The target is Immunity protein 35 from Thermomonosporaceae. The site is a surface of strands and adjoining loops, mixing small hydrophobic side chains with polar and charged ones.

Target sequence: MPDRRSGRHTGRAWDAPRETDTRRAQVWALAQVLKAHGYGVEVAESEPLLVVAVSSGSPVQVRCDYRQDCGGEPWFFLTGGGPLAAADGDHLQDAVVAVKGALARRG

The binder is a 117-residue nanobody, which starts as: QLQLVESGGGLVQAGGSLRLSCTASGSSLLMGWFRQGPGKEREFVAYIFTSSGSTYYADSVKGRFTISRDNAKNTLYLQMNSLKSEDTAVYYCAALPPNIYSSEFVWGKGTRVTVSS

Predicted complex (target, then binder):
Amino acid sequence: MPDRRSGRHTGRAWDAPRETDTRRAQVWALAQVLKAHGYGVEVAESEPLLVVAVSSGSPVQVRCDYRQDCGGEPWFFLTGGGPLAAADGDHLQDAVVAVKGALARRG
Amino acid sequence: QLQLVESGGGLVQAGGSLRLSCTASGSSLLMGWFRQGPGKEREFVAYIFTSSGSTYYADSVKGRFTISRDNAKNTLYLQMNSLKSEDTAVYYCAALPPNIYSSEFVWGKGTRVTVSS
């Protein structure tokens, strides 16, 4: 039986998977900024979803999806909730502020 | 459907130790322990991110309790040392599945811990 587990990421020098899933790329970017602010953050393996640790209760979950009432542009949302901020590099600080607000309501 | 089964609760003397276990039937981003004492609201105890292994603790248990996970067995542990009467509670295992549609924990049925003086 052929073993294909070790070869599924070979063949590209540049990050082609990143270009095929904008939502996961934006979640990854937000996660890095949140970690730089001292938050504990985990990004889902295959979903455009991250979770932020909260010491007082349920953690905050953030997803990235396309927003039809904003021209189909990517946005961050609370999982099960409303939009937080546009998912682009120029607005990552807005996303961090919105996440901080959600965390405060949990604390 | 993710299901959680706790075990290891019991009666223990103050200052003693106890280890709780929770076996999960599915994937999760995070697993943890909550507890509910008599007449109190359910409160956070500890949780662990399942991929990174990073851990978080409530201040009331920090230094006394240790959360850990055996990935191969999909089993969560809570080692409880230096137990106090205020640790008496039903302890609930909780897990957060990787679901973009819901942010709700899945809960176990709980296991009772009684700390006698």
């Amino acid at each position: 039986m052929p073993d294909r587990r070790s070869g599924r990421h070979t063949g590209r020098a540049w990050d082609a998977p990143r270009e095929t899933d904008t939502r996961r790329a934006q979640v990854w970017a937000l996660a890095q900024v949140l970690k730089a602010h001292g938050y504990g953050v985990e990004v889902a393996e295959s979903e455009p979803l991250l979770v932020v640790a909260v010491s007082s209760g349920s953690p905050v979950q953030v997803r990235c999806d396309y927003r039809q009432d904003c021209g189909g542009e990517p946005w961050f949302f609370l999982t099960g909730g409303g939009p937080l901020a546009a998912a682009d590099g120029d607005h990552l600080q807005d996303a961090v502020v919105a996440v901080k607000g959600a965390l405060a309501r949990r604390g | 459907q993710l299901q959680l089964v706790e075990s290891g609760g019991g009666l223990v003397q103050a200052g003693g130790s106890l280890r709780l276990s929770c076996t999960a039937s599915g994937s999760s981003l995070l697993m943890g322990w909550f507890r509910q004492g008599p007449g109190k609201e359910r409160e956070f105890v500890a949780y662990i991110f399942t991929s990174s292994g990073s851990t978080y603790y409530a201040d009331s248990v920090k230094g006394r309790f240790t959360i850990s996970r055996d990935n191969a067995k999909n089993t969560l542990y809570l080692q409880m040392n230096s137990l106090k009467s205020e640790d008496t509670a039903v302890y609930y295992c909780a897990a957060l599945p990787p679901n973009i549609y819901s942010s709700e924990f899945v809960w176990g049925k709980g296991t009772r811990v009684t700390v006698s003086s």

All structures and binding effects described here are computed, not measured. Numbering runs sequentially along each chain, and residues belong to the binder unless marked as the target's.

## Candidate 1: Ser102→Gly

The backbone of Ser102 hydrogen-bonds to target Gln61. Will Ser102→Gly let the binder engage the target more strongly?

No, less strongly, by prediction. Gly102 loses that bond and only grazes target Thr79. Glycine's flexibility may loosen the loop that positions the bond. The starting design stays.

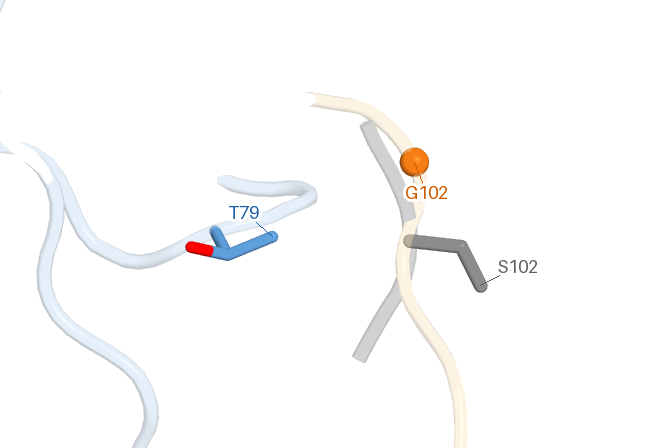
Ser102→Gly beside target Thr79, with the old side chain gray, the new one orange and the target's residues blue. Throughout, dashed lines are the polar contacts of just the one model drawn; the text follows the consensus of the predictions, so the two can differ.

## Candidate 2: Phe105→Asn

Phe105 rests against target Ser58 and Pro59. Is Phe105→Asn an improvement over the starting design?

No, it is a large predicted step backward and is dropped. The variant cannot be placed reliably on the target. A small amide probably cannot replace a broad ring against proline.

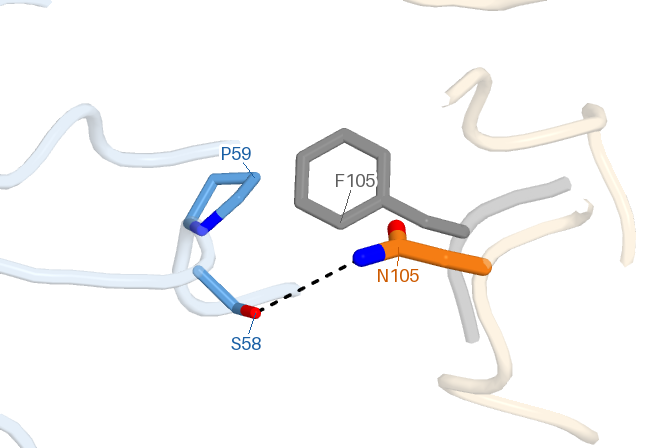
Phe105→Asn with target Ser58 and Pro59.

## Candidate 3: Ser52→Gly and Ile100→Thr

Ser52 hydrogen-bonds to target Glu42 through both backbone and side chain, while Ile100 lies against target Glu47 and Leu49. Do Ser52→Gly and Ile100→Thr leave binding better or worse?

Worse, as computed, so neither is kept. Gly52 retains only the backbone bond, and Thr100 contacts target Arg63 instead. Either the missing hydroxyl or the lost hydrophobic contact could be responsible.

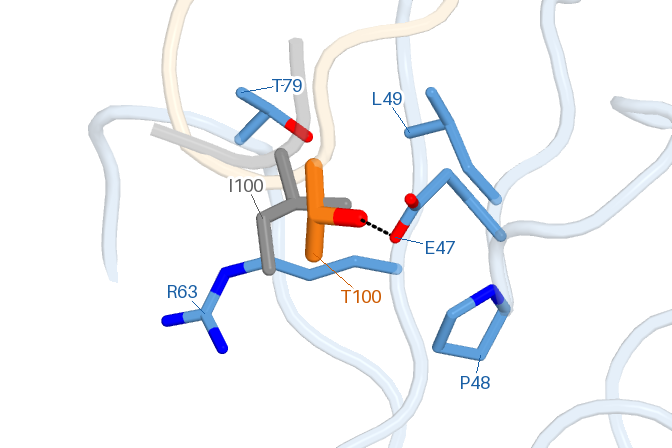
Ile100→Thr with target Glu47, Leu49 and Arg63.

## Candidate 4: Asn99→Ser

Asn99 only brushes target Leu49, Gln61 and Thr79. Will Asn99→Ser strengthen the binder's hold?

No, the predicted hold is weaker, and asparagine stays. Serine brushes the same residues, so the contacts do not explain the loss.

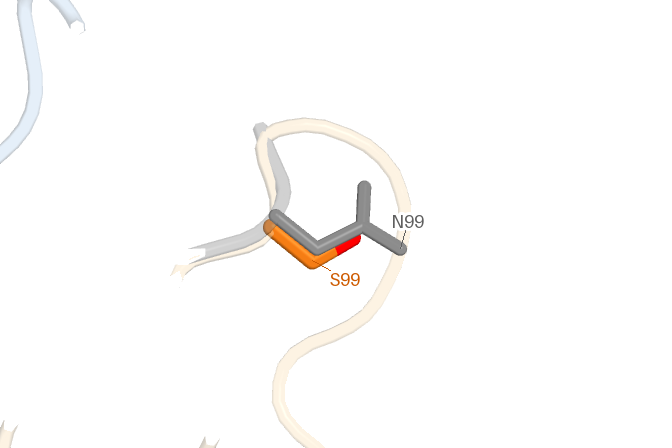
Asn99→Ser, with no target residue near enough to draw.

## Candidate 5: Phe49→His and Leu96→Gln

Phe49 covers target Gly40, Val41, Glu42, Val51 and Ala53, and Leu96 meets target Val51 and Gln61. Are Phe49→His and Leu96→Gln together an improvement?

No, they are a major computed setback, with no dependable bound structure, and are discarded. Both put polar groups near target Val51, plausibly spoiling a hydrophobic patch, but this pair cannot apportion the blame.

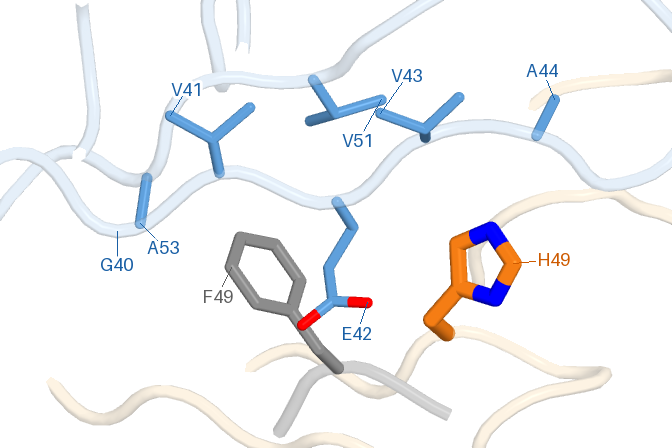
Phe49→His with target Gly40, Val41, Glu42, Val51 and Ala53.

## Candidate 6: Phe105→Tyr

Phe105→Tyr adds a hydroxyl to the ring lying on target Ser58 and Pro59. Does it leave binding better or worse?

Better, by prediction, making this the best design so far. Tyr105 hydrogen-bonds to the backbone of target Gly57, a residue that Phe44 and Tyr47 now touch too. Unlike asparagine, tyrosine offers a polar group while keeping the ring's size and reach, which likely suits this loop.

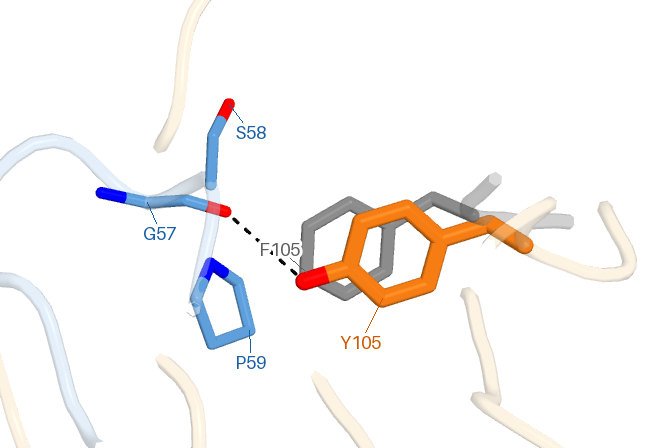
Phe105→Tyr with target Gly57, Ser58 and Pro59.

## Candidate 7: Ser52→Gly

Ser52 still bonds to target Glu42 through backbone and hydroxyl. Will Ser52→Gly alone make the Tyr105 design engage more strongly?

No, about as strongly in the model, so serine stays. The backbone bond survives, and the hydroxyl appears dispensable. This points to Ile100→Thr as the problem in candidate 3, although that design lacks Tyr105.

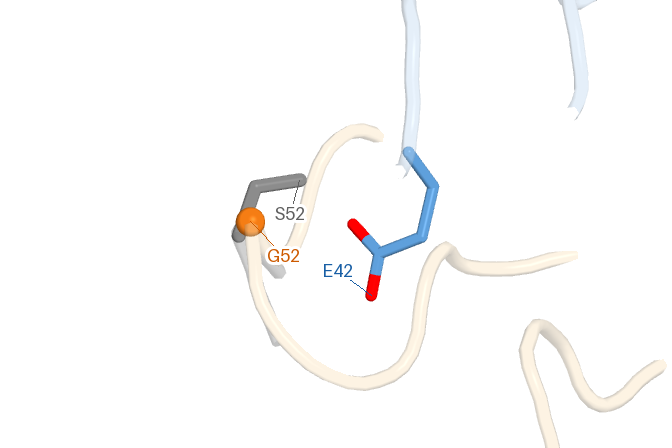
Ser52→Gly with target Glu42.

## Candidate 8: Phe49→Leu

Phe49 spans target Gly40 through Glu42, along with target Val51 and Ala53. Is Phe49→Leu an improvement over the best design so far?

Yes, a predicted improvement, and it is carried forward. The binder's Leu49 keeps these contacts except target Val51. Around target Glu42, Leu29 gains a contact and Ser51 a side-chain hydrogen bond, while Ser52 loses its bonds. A smaller, still hydrophobic residue may let its neighbours settle more comfortably.

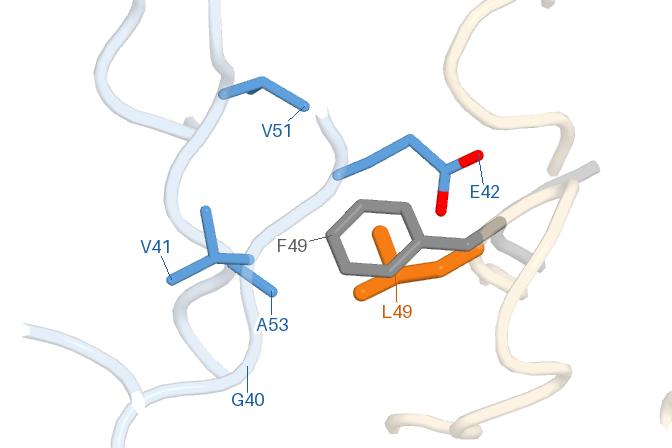
Phe49→Leu with target Gly40, Val41, Glu42, Val51 and Ala53.

## Candidate 9: Thr50→Asn

Thr50 makes only glancing contact with target Glu42. Is binding better or worse with Thr50→Asn?

Neither; computed binding looks about equal, and threonine stays. Asn50 is just as peripheral, which probably explains why this polar exchange matters little.

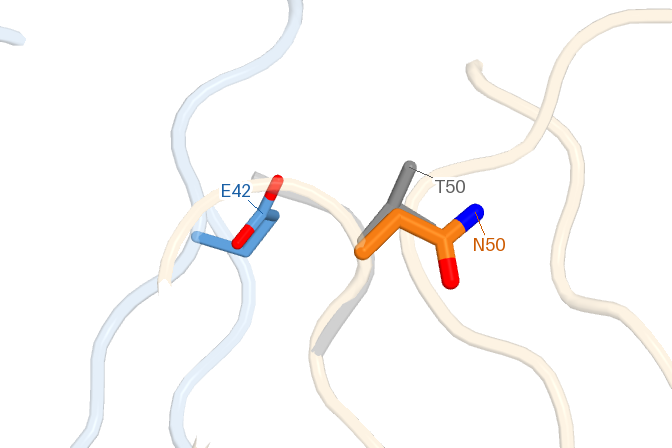
Thr50→Asn with target Glu42.

## Candidate 10: Ser52→Ala and Ser103→Pro

Ser52 now scarcely reaches target Glu42, and Ser103 sits against target Gln61. Will Ser52→Ala and Ser103→Pro tighten binding?

Yes, modelled binding is stronger, and both are kept. Ala52 restores a backbone hydrogen bond to target Glu42. Pro103 lies on target Thr79 and Gly80, and its backbone bonds to target Gln61 in place of those of Asn99 and Ser102. Proline may stiffen the loop in a useful shape, but neither mutation is tested alone.

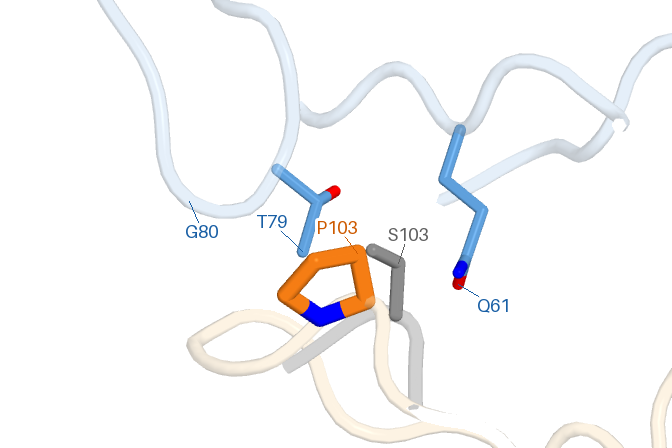
Ser103→Pro with target Gln61, Thr79 and Gly80.

## Candidate 11: Leu96→Lys

Leu96 leans on target Gln61. Does Leu96→Lys improve on the best design so far?

No, it is predicted to be on par, and leucine stays. Lys96 contacts target Pro59, while backbone bonding to target Gln61 shifts from Pro103 back to Asn99 and Ser102. Lysine's long hydrocarbon stem may stand in for leucine.

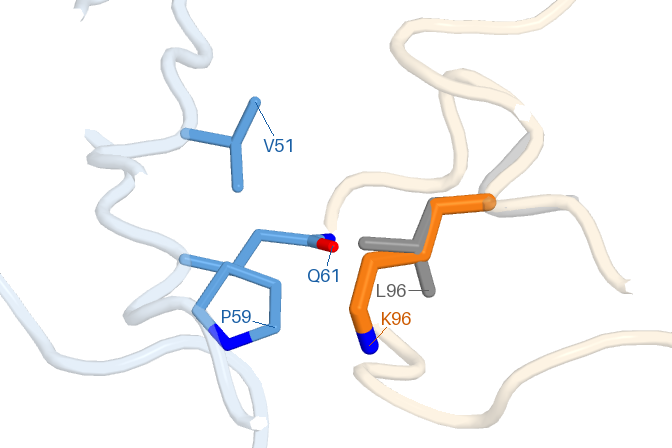
Leu96→Lys with target Val51, Pro59 and Gln61.

## Candidate 12: Thr50→Arg and Tyr56→Met

Thr50 skims target Glu42, and Tyr56 rests on target Ala53 and Ser55. Do Thr50→Arg and Tyr56→Met help or hurt binding?

They hurt predicted binding, so both are dropped. Yet Arg50 forms a salt bridge and a backbone hydrogen bond with target Glu42, and Met56 adds contact with target Val54, while the binder's Leu49 loses target Ala53. That loss, the missing ring or the cost of stripping water from arginine might outweigh the gains.

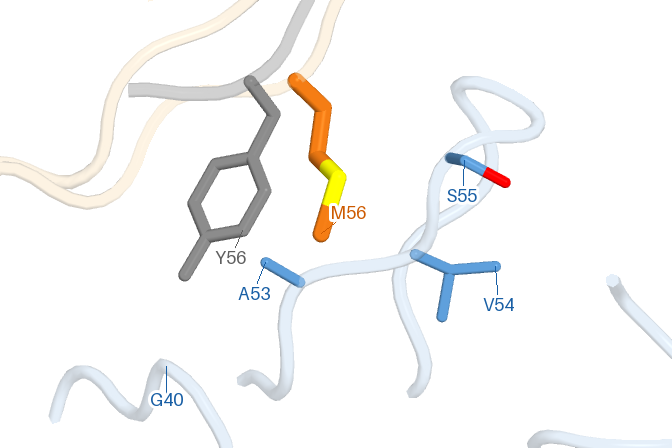
Tyr56→Met with target Ala53, Val54 and Ser55.

## Candidate 13: Leu49→His

The binder's Leu49 nestles against target Gly40, Val41, Glu42 and Ala53. Will Leu49→His let it engage more strongly?

No, far less strongly by prediction, and leucine stays. No trustworthy bound arrangement emerges. Since both phenylalanine and leucine fit, histidine's polarity is a likelier cause than its size. His49 could therefore also account for candidate 5.

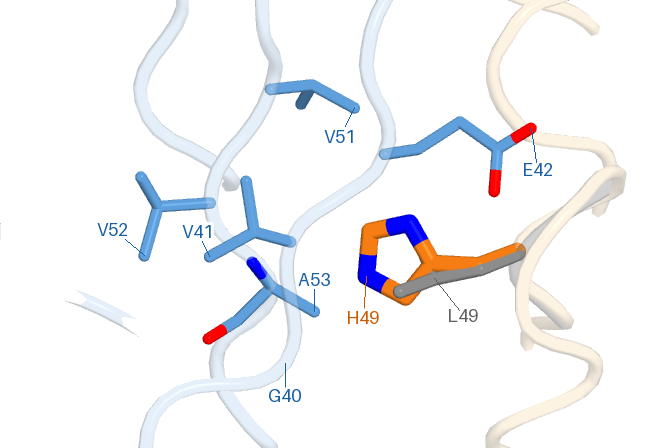
Leu49→His laid onto the earlier design's pose, with target Gly40, Val41, Glu42 and Ala53.

## Candidate 14: Asn99→Val

Asn99 lightly touches target Leu49, Gln61 and Thr79. Is Asn99→Val a step forward?

No, it is level in the computation and is not adopted. Val99 grazes target Leu49 and Thr79, and Tyr101 gains a hydrogen bond to target Asp65. Why valine is tolerated when serine is not remains unclear.

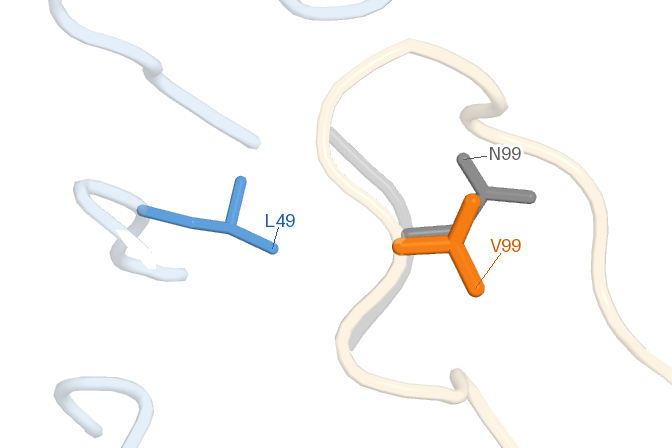
Asn99→Val with target Leu49.

## Candidate 15: Tyr47→Gly and Ser51→Asp

Tyr47 contacts target Ala53, Gly57 and Pro59 and hydrogen-bonds to the backbone of target Val54. Ser51 bonds to target Glu42 through backbone and hydroxyl. Do Tyr47→Gly and Ser51→Asp leave binding better or worse?

Far worse, as modelled, with no reliable placement, so neither is kept. Glycine removes a well-connected ring, and aspartate brings negative charge beside a glutamate. Either could be damaging.

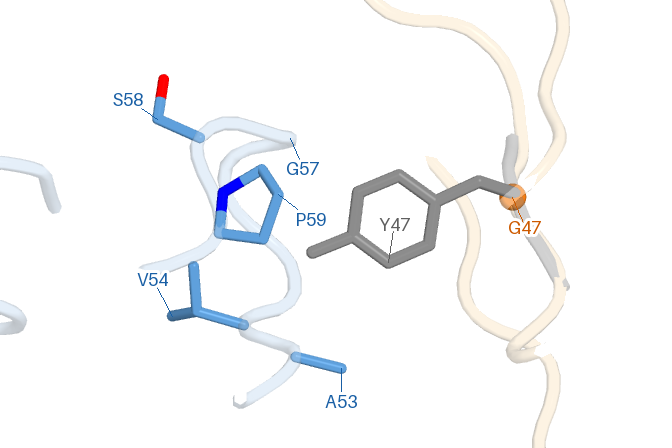
Tyr47→Gly laid onto the earlier design's pose, with target Ala53, Val54, Gly57 and Pro59.

## Candidate 16: Tyr101→Asp

Tyr101 sits at the fringe of target Thr79 and Gly80. Will Tyr101→Asp strengthen binding?

No, expected binding is about as strong, and tyrosine stays. Asp101 is similarly marginal, though Pro103 loses contact with target Gly80. The ring here seems to contribute little.

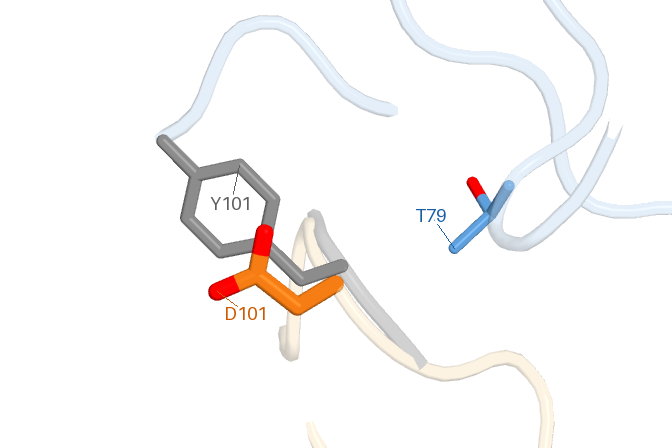
Tyr101→Asp with target Thr79.

## What the target wants

The best design overall is candidate 10, which carries Phe49→Leu, Ser52→Ala, Ser103→Pro and Phe105→Tyr. It is predicted to bind far better than the start, with a confidently modelled interface.

Final sequence: QLQLVESGGGLVQAGGSLRLSCTASGSSLLMGWFRQGPGKEREFVAYILTSAGSTYYADSVKGRFTISRDNAKNTLYLQMNSLKSEDTAVYYCAALPPNIYSPEYVWGKGTRVTVSS

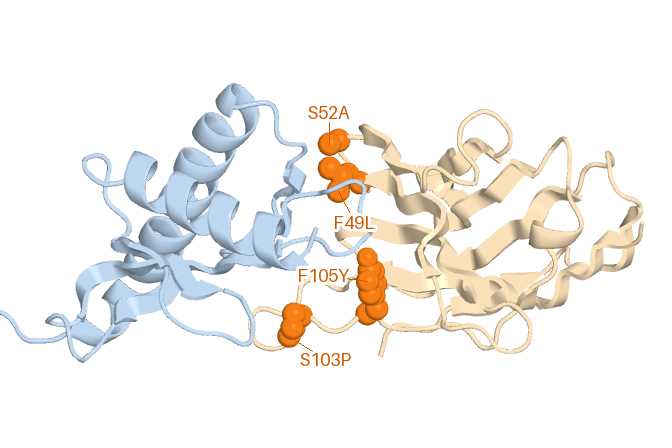
The final complex, with the target pale blue, the binder pale orange and the side chains that differ from the start as orange spheres.

The predictions favor a hydrophobic residue at binder position 49, leucine over phenylalanine, against target Val41 and Ala53. At 105 they favor tyrosine, which in the final design touches target Pro59 and bonds to the backbone of target Gly57. Ala52 and Pro103 are favored as a pair, offering backbone hydrogen bonds to target Glu42 and Gln61. Aromatic Tyr47, small polar Ser51 and hydrophobic Ile100 also look worth keeping, though the evidence comes from paired mutations.

Positions 96 and 101 tolerate the charged residues tried, without predicted gain. The computations argue against histidine at 49, asparagine at 105, glycine at 102, serine at 99, and Arg50 combined with Met56, a pair that loses ground despite its added salt bridge.